Shaping a helical minibinder against a Sinomonas Aha1-like domain

A tyrosine on a target helix, close to an arginine and flanked by alanine and phenylalanine, marks one end of this binding site. The site runs past a histidine, a leucine and a tryptophan to strands and a loop bearing glutamates. The target is the Activator of Hsp90 ATPase homologue 1/2-like C-terminal domain-containing protein from Sinomonas, and the binder is an 85-residue miniprotein that meets it mainly through its second helix.

Target sequence: MEPLFSHGPRSESSQPAHEVPPAHTHRLSVPAPREIAYSAFVGDIHLWWPSNYTGFGSSTHVYVEDGIIGEESEVGDTQAWGRVTAEDPPSSVEFAWTLAWRADAPTRVRVDFQPNPSGTGDGTTVTFVHDGWAPGAEGREQYEKYSDWPAILGRYAAYFGVPAEAVETIK

Starting binder: MSKEEKLEKIIDEVKEEQDEVEDDLIASGFRDPEKYRELGELKLLVWFLNKLYHKYIKGEPPDLSKFKPKHGSKAILDEFIEILR

Co-folded model of the target and the binder:
């Protein structure tokens, strides 16, 4: 009989803990130039971000200010959702993201704004990427946790009069 | 009316309009972009007026640094601030 300690009992030990989930990638076109699409995303976020995806609910103000994306309640309570890690207006913004997760395990959110290839001059293709998952099982949990971006980005689309269904999931 | 009653009346009137716009938007299935933008503006305005009111009741100075109106909210905000003075 083999020694008792050669492979102690391990739940999930056969799982490929090193596999990295894919990015959550979404794309939509809005009928506005990049400057407007960009400023709506970071400057008007309080107008379109759905209240059920906040810590304080309907009594909150969502903002991107002073390198922080976050919210403030009517009574001055605050919750940081992340930090701006890169910014190239009107072309892109990137965040270290912690909303709905522990602050010492941030993920990465990046949004890119490119002119539509149609040559009309009026539209912007907005590409949203959420990745940067933690190693192992925690990263799989993060990936599954953050699966509602189409609903959130649908509100950004509706802000421009674009149907929420126009938000495409890219595999 | 007292100052507090005037301030509360403004907040209540904006909340009533918020409720009306929200009801209209729900009835449309969120297919009215003008109402959608209007609802967002009213929510921001209510939030900021309540924040100013809470500070006023506590005897603290108002903080206008976080408010960035984008549409027709400025007239109501200016009225509210004038009463606060």

All structures and changes in binding described here are computed, and none has been checked by measurement. Each mutant is built on, and compared with, the working design, meaning the best one so far.

We begin with G40V, in the binder's second helix, where glycine just grazes the target's Leu47. The mutation is predicted to destabilize the complex severely, and it is dropped. The mutant cannot be placed reliably on the target, which suggests that the helix lies too close here to admit a branched side chain.

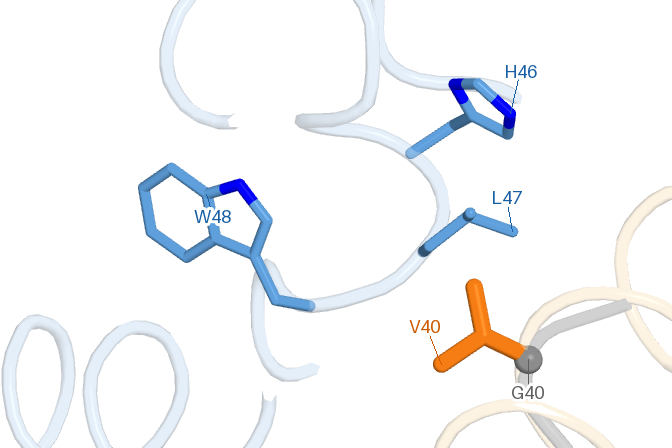
G40V overlaid on the earlier design's pose near His46, Leu47 and Trp48, with the old side chain gray, the new one orange and target residues blue. Throughout, dashed lines are the polar contacts of just the one model drawn; the text follows the consensus of the predictions, so the two can differ.

Y36F removes the hydroxyl from a binder tyrosine that hydrogen-bonds to the target's Arg155 and rests against Arg155, Ala158 and Tyr159. This mutant comes out ahead in the prediction and becomes the working design. Phenylalanine gives up the hydrogen bond, keeps all three neighbors and adds the target's Trp48. A plain ring probably suits this largely nonpolar patch better than one with a hydroxyl to desolvate.

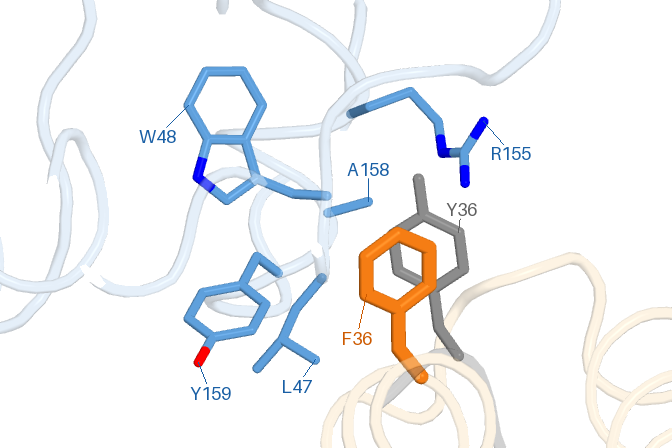
Y36F among the target's Trp48, Arg155, Ala158 and Tyr159.

W47F shrinks the binder tryptophan that lies across the target's Thr60, His61, Glu72, Ser73 and Glu74 and hydrogen-bonds to the Glu72 backbone. The mutation is expected to reduce affinity, so tryptophan stays. Phenylalanine loses Thr60 and has no ring NH to donate, implying that the indole's breadth, its hydrogen bond or both are useful.

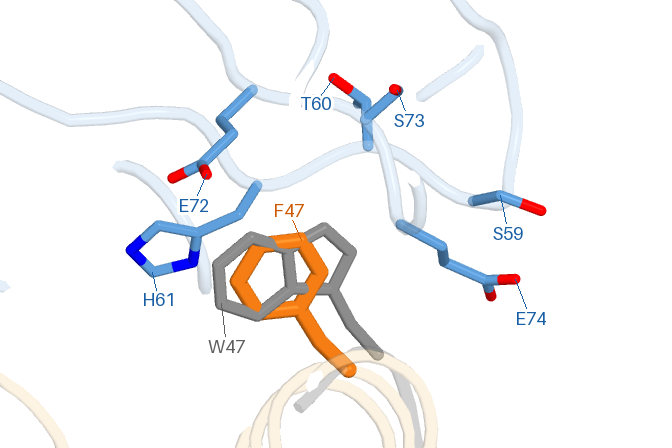
W47F beside the target's Thr60, His61 and Glu72 to Glu74.

In the binder's second helix, P33G replaces a proline that leans on the target's Gly161. It is predicted to stabilize the complex and is carried forward. Glycine only brushes target residues Ala158 to Gly161, while the binder's Glu41 now meets the target's Leu47. Removing the proline ring may let the helix settle more closely.

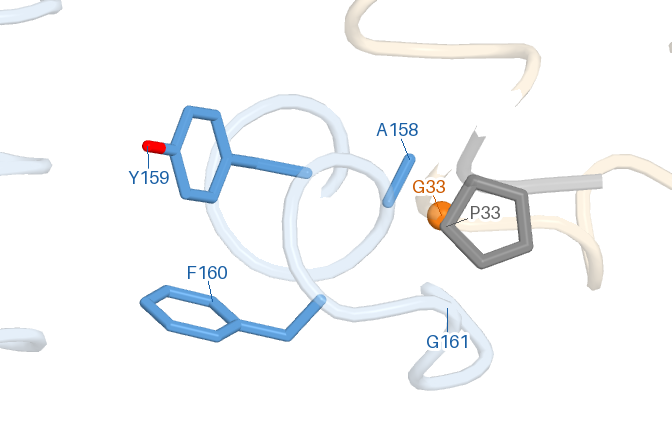
P33G next to the target's Ala158, Tyr159, Phe160 and Gly161.

F36E and G40V come together, changing the binder ring that contacts the target's Trp48, Arg155, Ala158 and Tyr159, and the glycine near its Leu47. The pair falls far behind in the prediction and is discarded. No dependable binding arrangement emerges. A carboxylate seems ill suited to that nonpolar patch, but G40V alone does similar damage, so the glutamate's share is unknown.

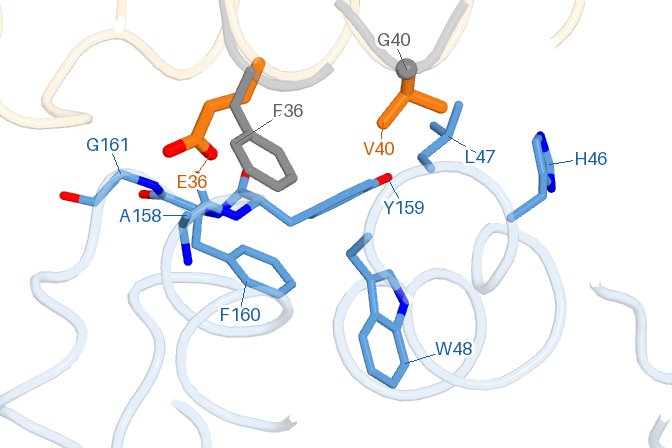
F36E and G40V overlaid on the earlier design's pose, near the target's Leu47, Trp48, Ala158 and Tyr159.

D32N alters a binder loop residue with no lasting target contact, and its partner G33K replaces the glycine skimming the target's Ala158 to Gly161. The mutant is expected to be a weaker binder and is set aside. Asn32 stays unengaged and Lys33 reaches the target's Phe160, but the binder loses contacts from Arg31 to Pro163 and Phe36 to Arg155, along with Arg37's hydrogen bond to Tyr159. Bulk at position 33 may push this end away, though the two mutations are not separated.

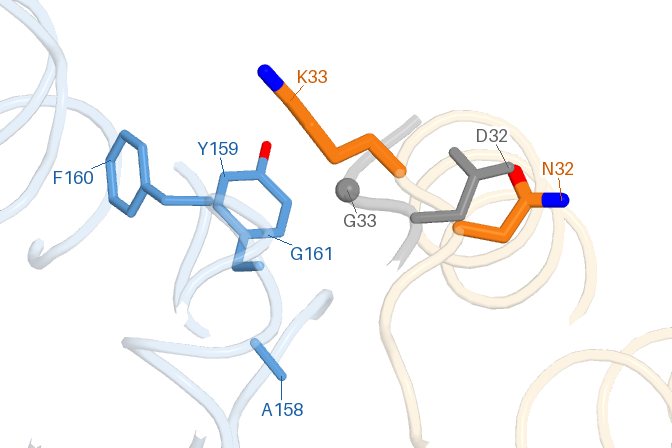
D32N and G33K near the target's Ala158 to Gly161.

R37Q changes the binder arginine that lies against the target's Tyr159 and hydrogen-bonds to its backbone. The mutant comes out behind in the prediction, and arginine is retained. Glutamine preserves both interactions, and the binder's Lys70 even gains a salt bridge to the target's Asp44, so the contacts do not explain the loss. Arginine's charge or length may matter.

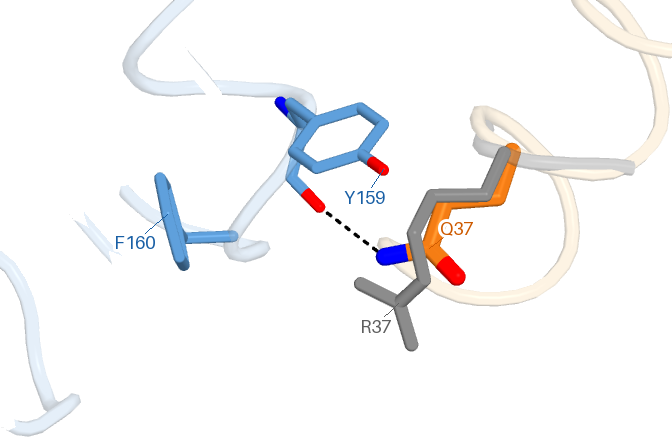
R37Q beside the target's Tyr159 and Phe160.

L44Y replaces a binder leucine set against the target's His46 and His61, while K58R replaces a lysine at the fringe of its Val75. Together they are expected to enhance affinity greatly, and both enter the working design. Tyr44 contacts the same histidines, and Arg58 remains marginal. An aromatic ring could cover the imidazoles better than leucine does, but the partners are unchanged and neither mutation is tried alone, so credit belongs to the pair.

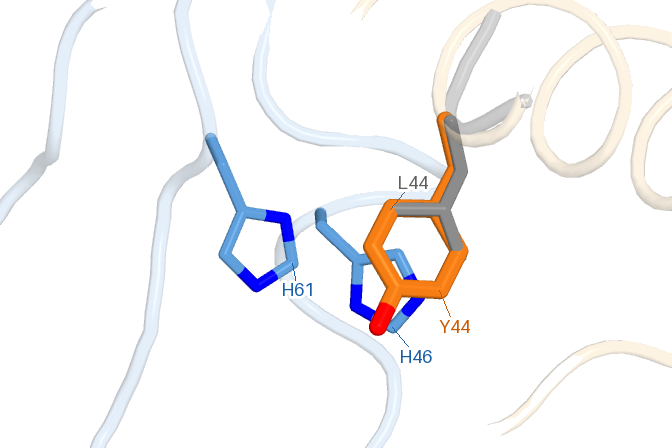
L44Y with the target's His46 and His61.

The binder's Lys51 forms a salt bridge with the target's Glu72 and touches Glu74. With K51V, predicted affinity is essentially unchanged, and the working design stands. Valine keeps only the Glu74 contact, so the salt bridge apparently contributes little, as is common when water competes for the charges.

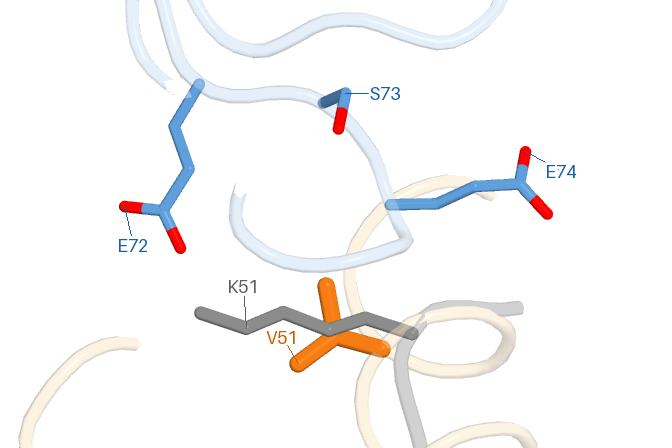
K51V by the target's Glu72, Ser73 and Glu74.

K43R swaps a binder lysine that only just reaches the target's Ser51. The prediction comes out level, and the mutation is not kept. Arginine adds a hydrogen bond to the target's Trp49 backbone, perhaps only repaying the cost of desolvating and ordering a long side chain.

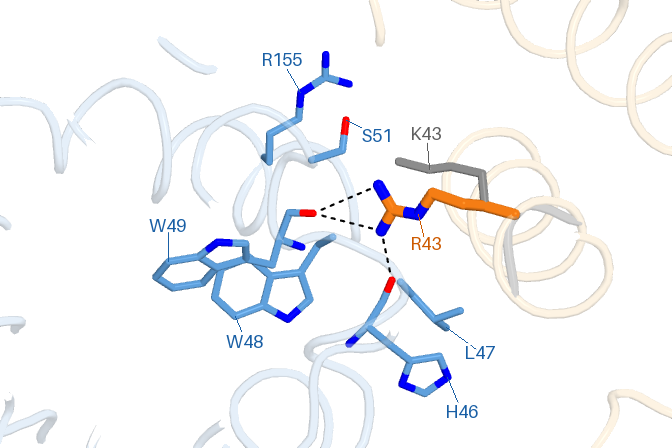
K43R near the target's His46, Trp49, Ser51 and Arg155.

A75L enlarges an alanine in the binder's third helix that has no persistent contact with the target. It is predicted neither to stabilize nor to destabilize the complex, and is left out. Leucine finds no partner either, which probably accounts for the indifference.

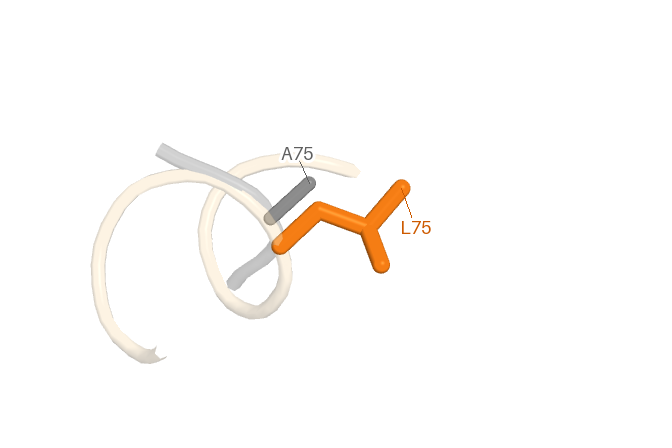
A75L, with no target residue close enough to be drawn.

W47H returns to the binder indole spanning the target's Thr60, His61 and Glu72 to Glu74, with its hydrogen bond to the Glu72 backbone. This mutant is expected to be a much weaker binder and is rejected. Histidine holds only His61 and Ser73. The binder's Lys51 gains packing against Glu72, but its Arg31 leaves Pro163 and its His54 loses a hydrogen bond to Glu74. Taken with W47F, this suggests that the surface needs a broad ring, since the smaller, more polar histidine costs more despite having an NH.

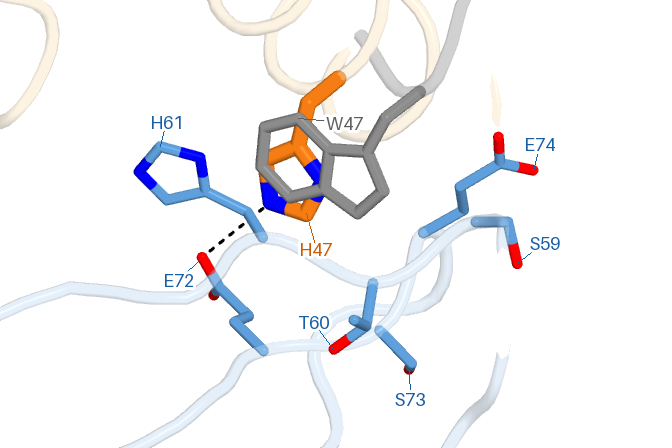
W47H beside the target's Thr60, His61 and Glu72 to Glu74.

H54N changes a binder histidine that hydrogen-bonds to the target's Glu74 and lies against Glu74 and Val75. No real shift in affinity is predicted, so histidine remains. Asparagine bonds to the Glu74 backbone and keeps Val75, apparently a fair exchange.

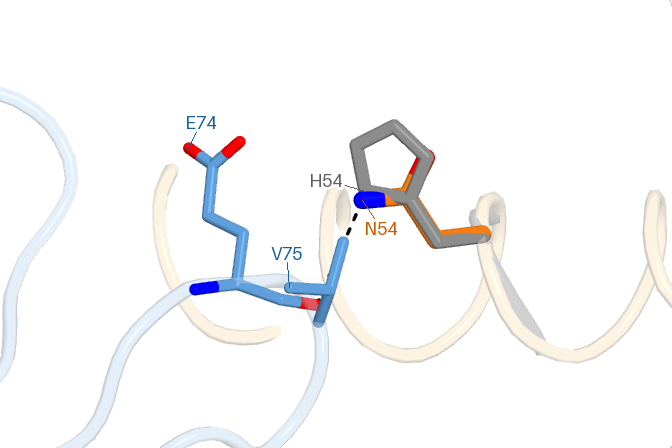
H54N with the target's Glu74 and Val75.

K43R, at the lysine near the target's Ser51, is now combined with N50K, at a binder asparagine that touches and hydrogen-bonds to the target's Glu74. The pair ties with the working design in the prediction and is not adopted. Arg43 bonds to the target's His46 and Trp49 backbones, Lys50 forms a salt bridge with Glu74, and the binder's Trp47 gains a bond to the Ser73 backbone. Desolvation, and Arg43's approach to the like-charged target Arg155, may offset these additions.

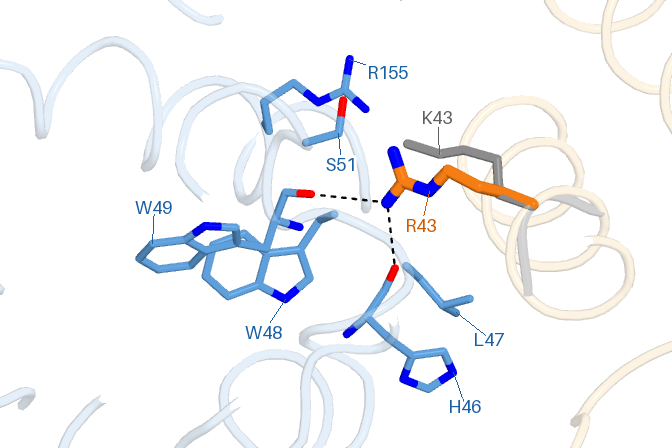
K43R in the double mutant, near the target's His46, Trp49 and Arg155.

N50K is then tried alone, replacing that asparagine bonded to the target's Glu74. Expected affinity stays about the same, and asparagine is kept. Lysine maintains the contact and turns the hydrogen bond into a salt bridge, so either polar partner seems to serve.

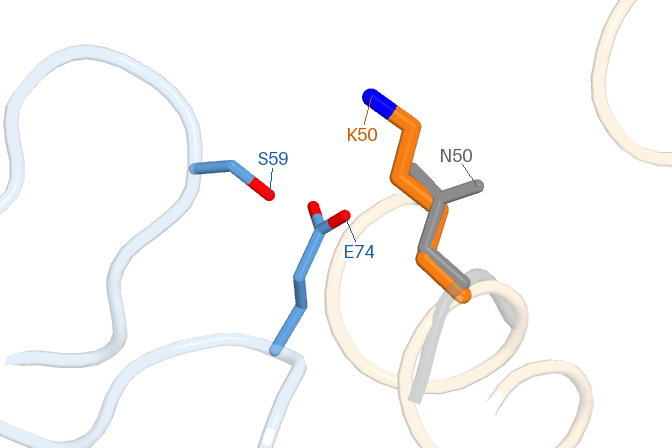
N50K near the target's Ser59 and Glu74.

Another mutant joins K43R, near the target's Ser51, with A75L, away from the interface. It comes out even in the prediction, and neither mutation is carried forward. Arg43 bonds to the target's His46 and Trp49 backbones, while Leu75 stays unengaged. With no Arg155 repulsion evident here, those bonds seem to be worth little in themselves.

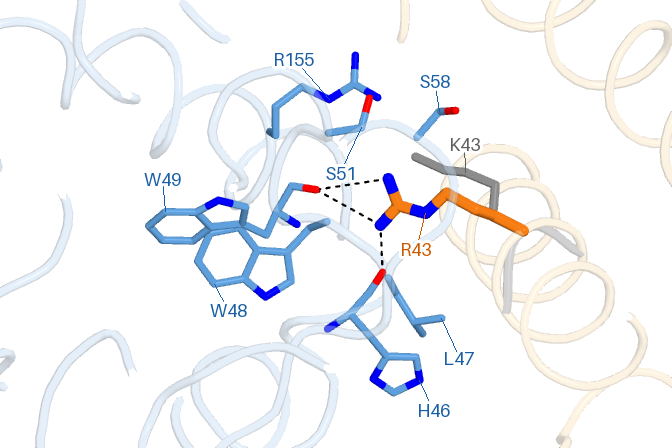
K43R in the mutant also carrying A75L, near the target's His46, Trp49, Ser51 and Arg155.

E41Y substitutes the binder glutamate resting on the target's Leu47. The complex is predicted to be about as stable as before, so glutamate stays. Tyrosine only grazes the leucine, and its extra surface presumably goes unused.

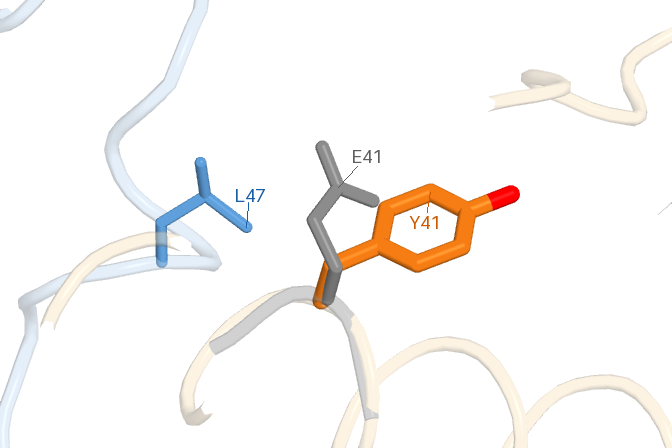
E41Y next to the target's Leu47.

F30W enlarges a binder loop phenylalanine in glancing contact with the target's Arg155, Ala158 and Gly161. It is expected to bind about equally well and is not taken up. Tryptophan merely brushes Arg155 and Ala158, probably too peripheral for its size to help.

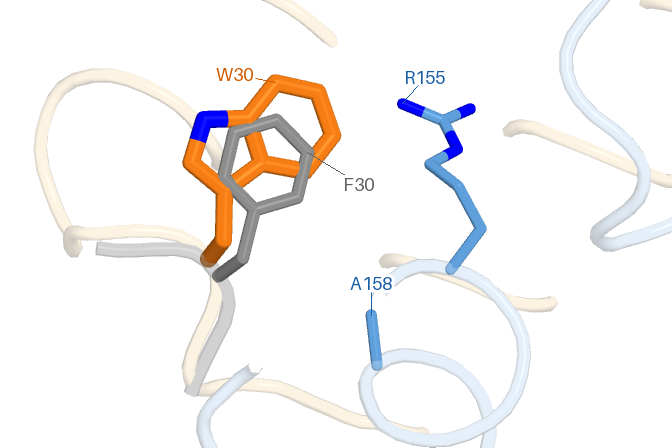
F30W near the target's Arg155 and Ala158.

The best design overall carries P33G, Y36F, L44Y and K58R. It is expected to be a far stronger binder than the starting sequence, and its interface is modelled with confidence.

Final binder: MSKEEKLEKIIDEVKEEQDEVEDDLIASGFRDGEKFRELGELKYLVWFLNKLYHKYIRGEPPDLSKFKPKHGSKAILDEFIEILR

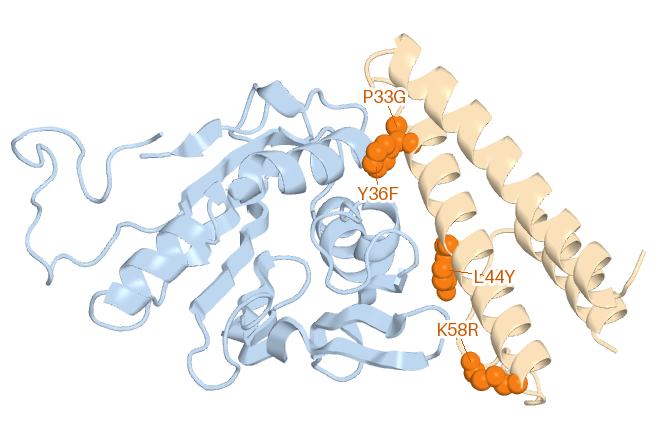
The whole final complex, with the target pale blue, the binder pale orange and side chains that differ from the start as orange spheres.

The predictions favor a binder helix that presents three aromatic rings to this target. Position 36 prefers phenylalanine to tyrosine against the target's Trp48, Arg155, Ala158 and Tyr159. Position 47 needs tryptophan across Thr60, His61 and Glu72 to Glu74. Tyrosine at 44, against His46 and His61, is favored together with arginine at 58. Glycine does best at 33 and 40, where the helix appears to approach closely, and arginine at 37 outperforms glutamine beside the target's Tyr159.

Binder positions 50, 51 and 54, around the target's Glu72 and Glu74, tolerate the substitutions tried. Extra hydrogen bonds from 43, or larger side chains at 30, 41 and 75, bring no predicted gain. The things to avoid are a smaller ring at 47, valine at 40 and, less certainly, bulk at 33.